# Nanobody mutations against WcaF

The target is the colanic acid biosynthesis acetyltransferase WcaF.

Target sequence: MLRLFGAKMGPNCHFYPRSKVWAPWNLICADQVTAGDGVEIYNPAPVTLGSHAILSQEAYLCGATHNYDDPAFPLIAYAMNIGAYAWVCARASVAPGANMAEGSVLGLGSVATRSLEAWTVYAGVPAVKVKERRQFPVSSSNPA

Starting nanobody, numbered sequentially rather than by an antibody scheme: EVQLVESGGGLVQAGGSLRLSCVASGIGANVNFMAWYRQPPGNERDWVATIVYEFTKYADSVKGRFTVSRDNAKNTLYLQMNSLEPEDTATYYCWDINKAIWGQGTLVTVSS

Predicted structure:
């Protein structure tokens, strides 16, 4: 369905039925991306989801805000990048201007207001670093 | 670790062309998930183009004039910039989406 509306998606991506992508033509998914039920992607500028990225139930990616200090109240859209193996946990949100590097985790119900470092777990509102994530080999051959 | 080094910037007259290069080096380096950004003098970095495998997207301000491409054998990302305008003057950065790594930037100056 998303490919029909212009989304660029590699193989084995799974978007659950209640997920919403506001601008499918601005969505790029590598491969093996999962978006759970109720996920919402607000993407006036491109959103890129890396290989094996997971957006859990009701996660929200917010790709735009307005400049309220300008009387015209213009839309400010930010490209958002969610790296390979990154995990946006259930009901977590990523704010405009924030990116998630490879292997980063945004904990349940958390709000990322700044970009997350690779292989690092963040939690809270606003999200802060909680601990390092064990980095697994992402380019190794298939295990038996 | 992965490092990104941009090159190819310089002074060019309006209407001219430049090709920027970004070489990725280090263990695990590749150019499969990449973007170009630019920072005009006194301004924030603006998104220019994204390339993920065969998929590309461009900012409206550069669409039709700029082309992103890569050479996987050389771990090199390219930005071909044609019909350059003074408004294209900026420091150009490549960005590795997965590693969240910036290059050091290459300055492009377009004179009128």
């Amino acid at each position: 369905m998303l490919r029909l509306f212009g989304a660029k998606m590699g193989p084995n991506c799974h978007f659950y039925p209640r997920s919403k992508v506001w601008a499918p033509w601005n969505l790029i998914c590598a491969d093996q991306v999962t978006a759970g039920d109720g996920v919402e992607i607000y993407n006036p500028a491109p959103v890129t989801l890396g290989s094996h990225a997971i957006l859990s139930q009701e996660a929200y990616l917010c790709g735009a805000t307005h400049n309220y200090d300008d009387p015209a109240f213009p839309l400010i859209a930010y490209a958002m990048n969610i790296g390979a193996y990154a995990w946006v946990c259930a009901r977590a949100s990523v704010a405009p201007g924030a990116n998630m590097a490879e292997g980063s985790v945004l904990g349940l119900g958390s709000v990322a207001t700044r970009s997350l470092e690779a292989w690092t777990v963040y939690a809270g509102v606003p999200a802060v670093k909680v601990k390092e994530r064990r980095q697994f080999p992402v380019s190794s051959s298939n295990p038996a | 670790e992965v490092q990104l080094v941009e090159s190819g910037g310089g002074l060019v007259q309006a209407g001219g062309s430049l090709r920027l290069s970004c070489v990725a080096s280090g263990i695990g380096a590749n150019v499969n998930f990449m973007a170009w950004y630019r920072q005009p003098p006194g301004n924030e970095r603006d998104w220019v183009a994204t390339i993920v495998y065969e998929f590309t997207k461009y900012a409206d301000s550069v669409k039709g004039r700029f082309t992103v491409s890569r050479d996987n054998a050389k771990n090199t990302l390219y930005l071909q910039m044609n019909s350059l305008e003074p408004e294209d003057t900026a420091t150009y950065y490549c960005w590795d989406i997965n590693k969240a790594i910036w290059g050091q930037g290459t300055l492009v100056t377009v004179s009128s």

All structures and binding outcomes here are computed predictions, not experimental measurements.

## 1. F55V

Problem: The binder's Phe55, in CDR2, rests against target Lys8, Met9 and Ile28. What does F55V do?

Solution: Predicted affinity falls sharply, and the starting sequence remains the working design. The mutant cannot be placed reliably on the target, perhaps because valine is too short to cover this patch.

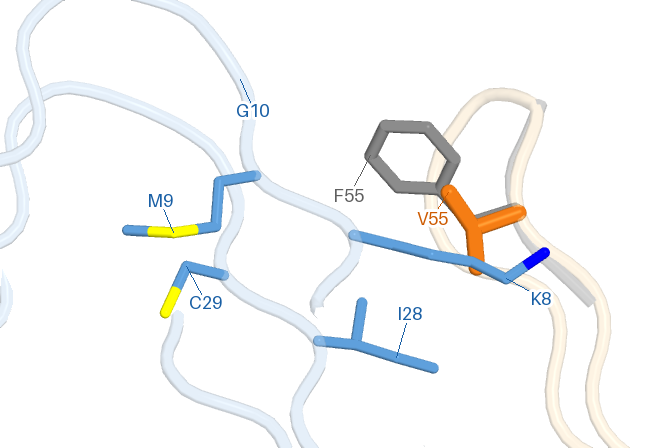
F55V overlaid on the earlier pose near target Lys8, Met9 and Ile28, with the old side chain gray, the new one orange and target residues blue. In every panel, a dashed line is a polar contact in that particular model; the text follows the consensus of the predictions, so the two can differ.

## 2. W95T

Problem: The binder's Trp95, in CDR3, only grazes target Asn81. How does W95T fare?

Solution: It is predicted to be tolerated without benefit and is not kept. Thr95 makes no lasting contact. Binder Tyr37 and Lys57 gain hydrogen bonds to target Asn81 and Asn26, possibly offsetting losses at target Gly50 and Glu102.

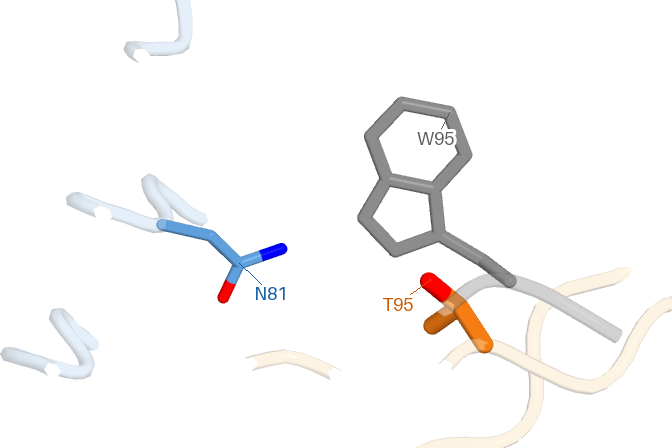
W95T beside target Asn81.

## 3. F55E/K99N

Problem: Binder Phe55 covers target Lys8, Met9 and Ile28, while Lys99 in CDR3 forms a salt bridge with target Glu102. What follows from F55E/K99N?

Solution: The pair is predicted to weaken binding greatly and is dropped. No dependable pose emerges. Losing either the ring or the charge pairing could be responsible.

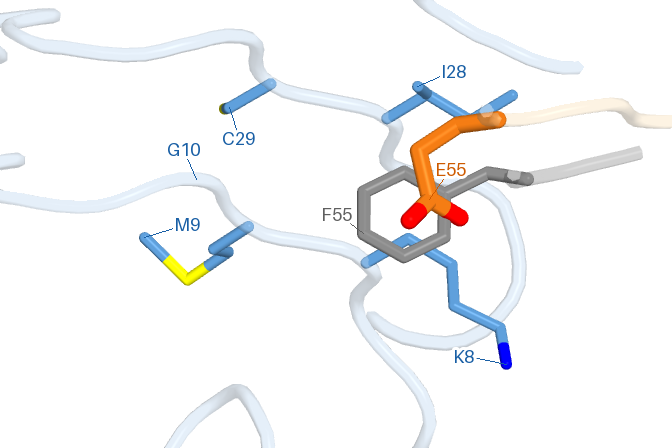
F55E near target Lys8, Met9 and Ile28.

## 4. V52W

Problem: The binder's Val52, in CDR2, touches target Ile28. What is the effect of V52W?

Solution: It is computed to be highly unfavorable and is discarded. The mutant's placement is uncertain, but tryptophan probably needs more room than this site offers.

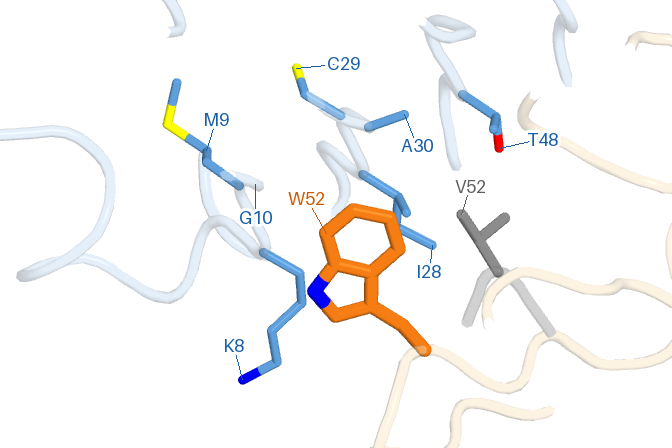
V52W near target Ile28 and Ala30.

## 5. F55L

Problem: F55L puts an aliphatic side chain where binder Phe55 meets target Lys8, Met9 and Ile28. How does binding respond?

Solution: Predicted affinity decreases, though less than with valine, and phenylalanine stays. The pose is again unreliable. Leucine is hydrophobic but may be a poor substitute for a broad, flat ring.

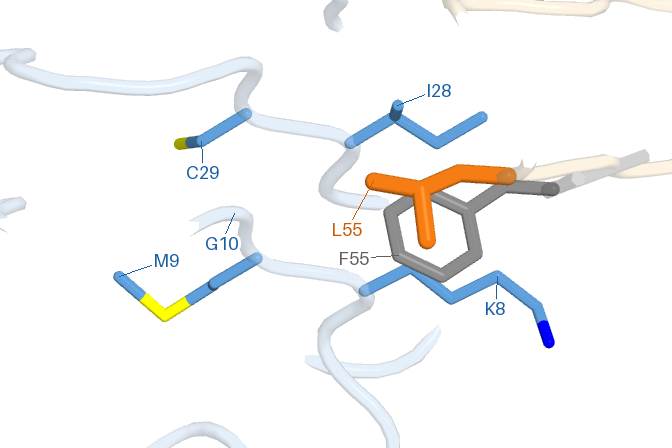
F55L beside target Lys8, Met9 and Ile28.

## 6. I97A

Problem: The binder's Ile97, in CDR3, lies against target Asn81. What happens with I97A?

Solution: The mutation is predicted to strengthen binding and enters the working design. Ala97 still touches Asn81. Binder Phe33 gives up target Ala30 for Thr48, Asn81 and Gly83, while binder Ala100 leaves target Ala101. The smaller side chain may let Phe33 settle closer to the target's strands.

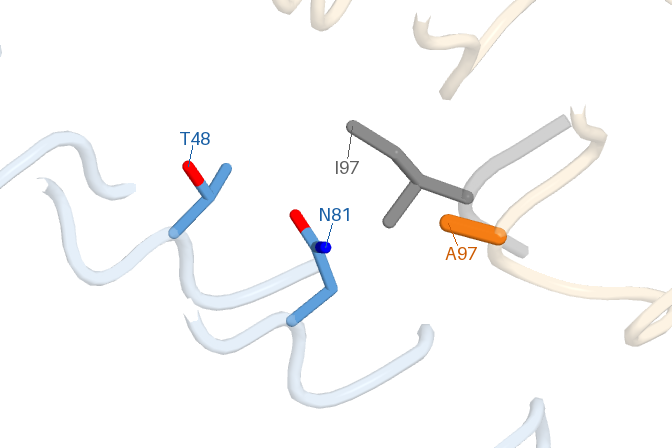
I97A with target Thr48 and Asn81.

## 7. F33M

Problem: Binder Phe33, in CDR1, now contacts target Thr48, Gly50, Asn81 and Gly83. What does F33M change?

Solution: Predicted affinity falls, so Phe33 is retained. Met33 reaches only Thr48 and Gly50, and binder Thr50 loses touch with target Thr48. Glycines leave backbone exposed, which a flat ring probably covers better than a flexible chain.

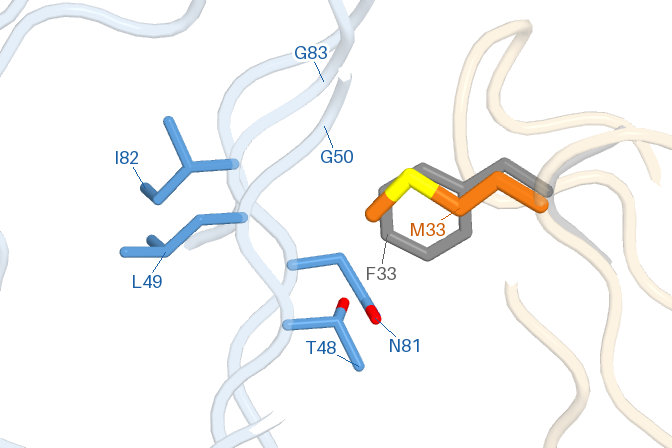
F33M among target Thr48, Gly50, Asn81 and Gly83.

## 8. K57M

Problem: Binder Lys57, in CDR2, hydrogen-bonds to the backbone of target Trp25 and lies along Asn26, Ile28 and Pro46. How does K57M compare?

Solution: Predicted affinity is essentially unchanged, and the mutant is set aside. Met57 loses the hydrogen bond but keeps the other contacts, suggesting that a long nonpolar stretch does much of the work here.

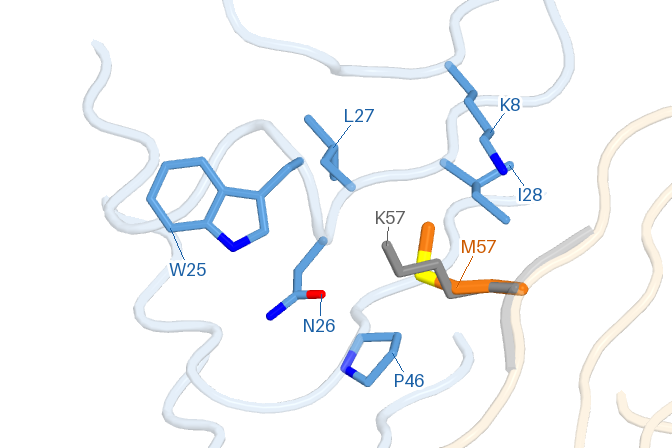
K57M near target Trp25, Asn26, Ile28 and Pro46.

## 9. F55W

Problem: In the working design, binder Phe55 spans target Lys8, Met9, Gly10 and Ile28. What does F55W do?

Solution: It is predicted to be severely damaging and is not adopted. Trp55 misses Ile28, and binder Phe33, Thr50 and Thr56 lose contacts with target Gly83, Thr48 and Lys8, respectively. The larger ring may fit the patch poorly.

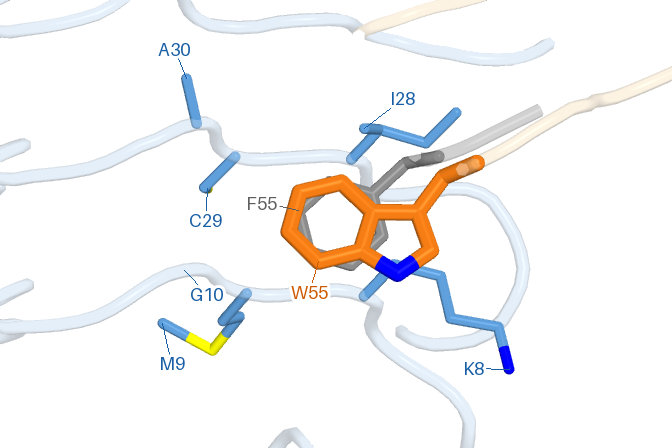
F55W with target Lys8, Met9, Gly10 and Ile28.

## 10. N98Y

Problem: Binder Asn98, in CDR3, hydrogen-bonds to the backbone of target Ala84 and touches Glu102, to which it also bonds backbone to backbone. What comes of N98Y?

Solution: Predicted affinity decreases steeply, so Asn98 stays. The mutant has no trustworthy pose. Tyrosine probably cannot reproduce the close hydrogen-bonding geometry of the small amide.

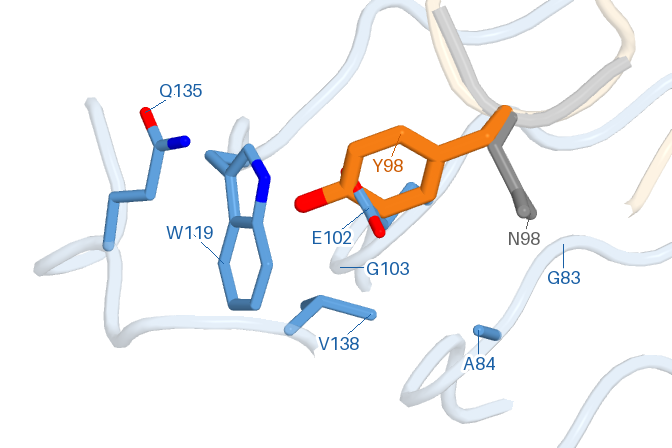
N98Y overlaid on the earlier pose near target Ala84 and Glu102.

## 11. F33E

Problem: F33E replaces the binder ring that covers target Thr48, Gly50, Asn81 and Gly83. What is the result?

Solution: The mutation is computed to be strongly unfavorable and is dropped. No convincing complex is predicted. Glutamate likely sacrifices the ring's packing while bringing a charge to an uncharged patch.

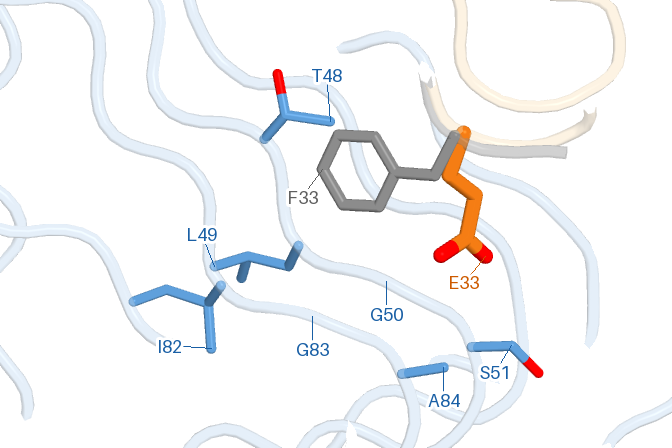
F33E overlaid on the earlier pose near target Thr48, Gly50 and Gly83.

## 12. W95Y

Problem: Binder Trp95 now leans on target Asn81 and Asn99. How does W95Y fare?

Solution: Predicted affinity rises, and Tyr95 joins Ala97 in the working design. Tyr95 only brushes both asparagines. Binder Tyr37 gains a hydrogen bond to target Asn81, while binder Thr50 and Arg70 lose contacts with target Thr48 and Asn142. The new bond may help, but it also appears with W95T, which brings no gain, so it is an incomplete explanation.

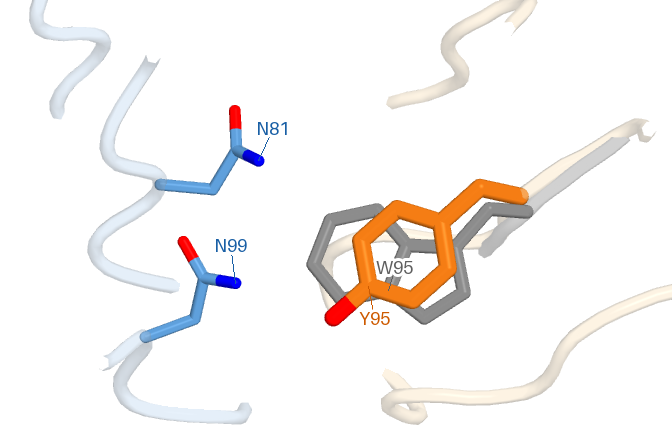
W95Y beside target Asn81 and Asn99.

## 13. E54S/K57M

Problem: Binder Glu54, in CDR2, has no lasting target contact, while Lys57 bonds to the backbone of target Trp25 and touches Asn26, Ile28 and Pro46. What does E54S/K57M do?

Solution: The pair is predicted to be advantageous, and both mutations are carried forward. Ser54 also stays clear of the target, and Met57 keeps the packing without the hydrogen bond. These contacts do not explain the gain. K57M alone is neutral in an earlier background, but E54S is never tested alone, so neither can take the credit.

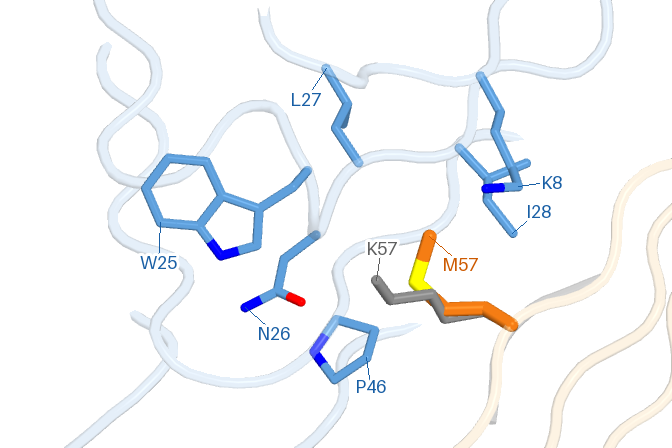
K57M beside target Trp25, Asn26, Ile28 and Pro46.

## 14. N32D/F55P

Problem: Binder Asn32, in CDR1, hydrogen-bonds to target Ser140, and Phe55 covers target Lys8, Met9, Gly10 and Ile28. How does N32D/F55P affect binding?

Solution: Predicted affinity falls a long way, and neither mutation is kept. Asp32 merely skims target Ser139 through Ser141, and Pro55 retains only Lys8 and Ile28. Either loss could matter, and proline may also strain the loop.

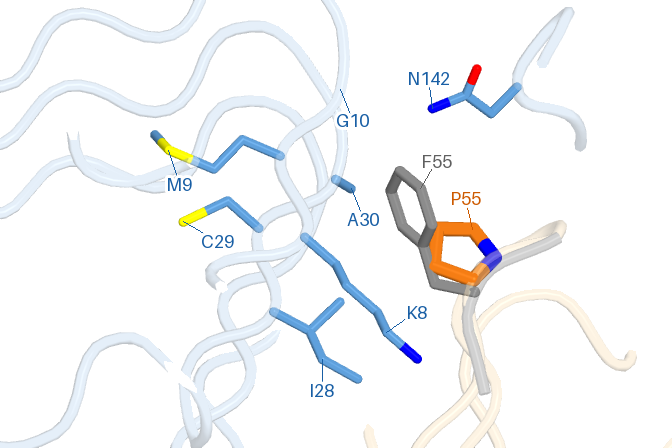
F55P near target Lys8, Met9, Gly10 and Ile28.

## 15. F55D

Problem: F55D puts a short acid where binder Phe55 meets target Lys8, Met9, Gly10 and Ile28. What happens?

Solution: It is predicted to weaken binding greatly, leaving the working design as it is. Asp55 touches only Lys8 and Ile28. Binder Arg70 regains its hydrogen bond to target Asn142, but binder Tyr37 loses its bond to target Asn81. Aspartate seems too small and polar for this patch.

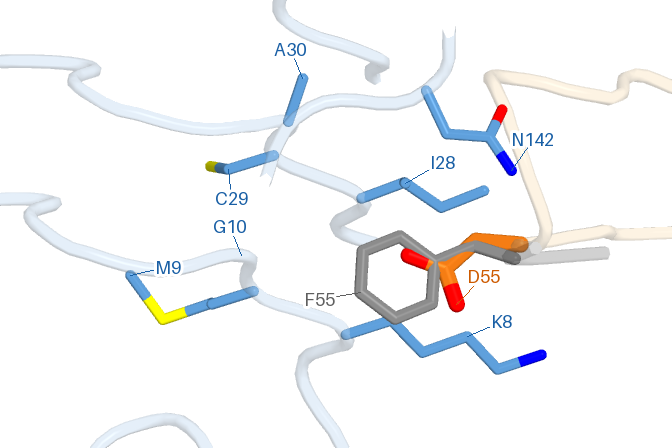
F55D with target Lys8, Met9, Gly10 and Ile28.

## 16. F55E

Problem: What does F55E do on its own, replacing the binder ring against target Lys8, Met9, Gly10 and Ile28?

Solution: Predicted affinity decreases sharply, and the mutant is discarded. Glu55 loses Met9 and Gly10 and touches Lys8 without forming a salt bridge. This suggests that Lys8 serves here as a packing surface more than a charge partner.

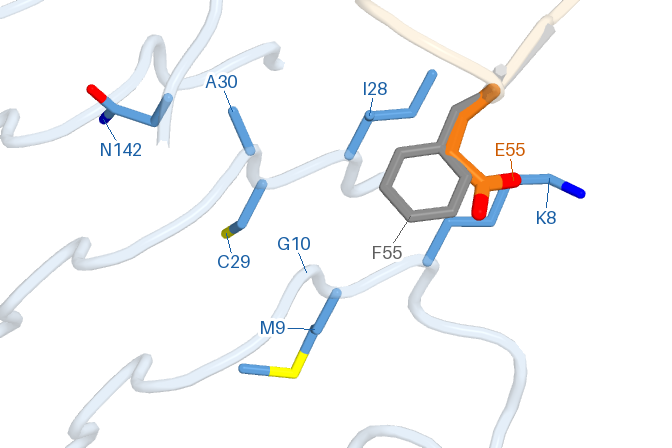
F55E beside target Lys8, Met9, Gly10 and Ile28.

## 17. F55W

Problem: Binder Phe55 still contacts target Lys8, Met9, Gly10 and Ile28. How does F55W fare with Ser54, Met57 and Tyr95 now in the binder?

Solution: It is again computed to be highly unfavorable and is not kept. Trp55 preserves all those contacts, and binder Met57 adds one with target Leu27. The contacts therefore do not explain the loss, though a poorer shape match might.

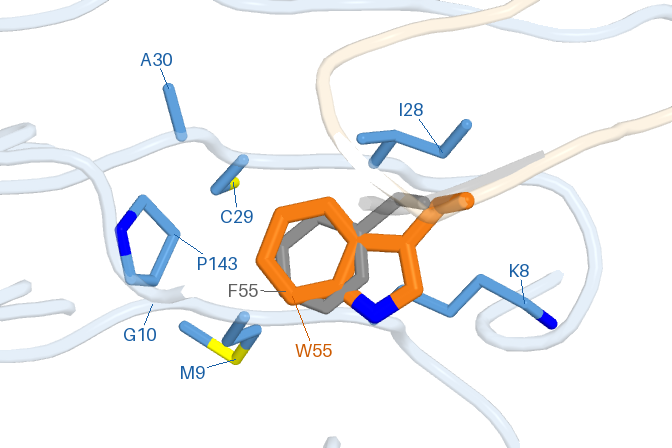
F55W against target Lys8, Met9, Gly10 and Ile28.

## 18. T50D

Problem: Binder Thr50, in CDR2, lightly touches target Ile28 and Thr48. What is the effect of T50D?

Solution: Predicted affinity falls, so Thr50 remains. Asp50 hydrogen-bonds to target Thr48 and Asn81, but binder Tyr37 loses its bond to Asn81. The new bonds may not repay that loss and the cost of stripping water from a carboxylate.

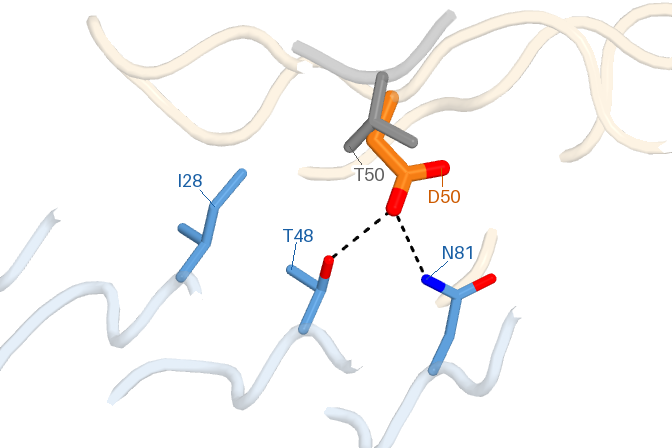
T50D near target Ile28, Thr48 and Asn81.

## The resulting design

The best design carries E54S/K57M/W95Y/I97A. It has a confidently modelled interface and is predicted to bind far better than the starting nanobody.

Final sequence: EVQLVESGGGLVQAGGSLRLSCVASGIGANVNFMAWYRQPPGNERDWVATIVYSFTMYADSVKGRFTVSRDNAKNTLYLQMNSLEPEDTATYYCYDANKAIWGQGTLVTVSS

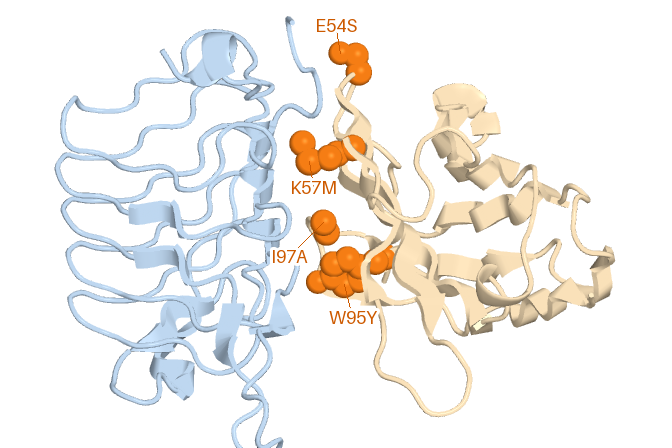
The final complex, with the target pale blue, the binder pale orange and side chains that differ from the start as orange spheres.

## What the predictions favor against WcaF

The predictions favor phenylalanine at binder position 55, over target Lys8, Met9, Gly10 and Ile28, and at position 33, against target Thr48 and Gly50. Every replacement tried at either position lowers predicted affinity, including tryptophan at 55.

Around target Ile28, they favor compact valine over tryptophan at binder position 52 and accept a long chain, lysine or methionine, at 57. Near target Asn81, alanine is preferred to isoleucine at binder position 97, and tyrosine to tryptophan at 95. Binder Asn98 supplies backbone-directed hydrogen bonds to target Ala84 and Glu102.

Binder Asn32, Tyr37, Trp47 and Tyr53 complete the modelled interface, though none is tested alone. Ser54 is supported only in combination with Met57.

The changes to avoid are acids at binder positions 33, 50 and 55 and bulky rings at 52 and 98. Extra contacts or hydrogen bonds do not by themselves raise predicted affinity.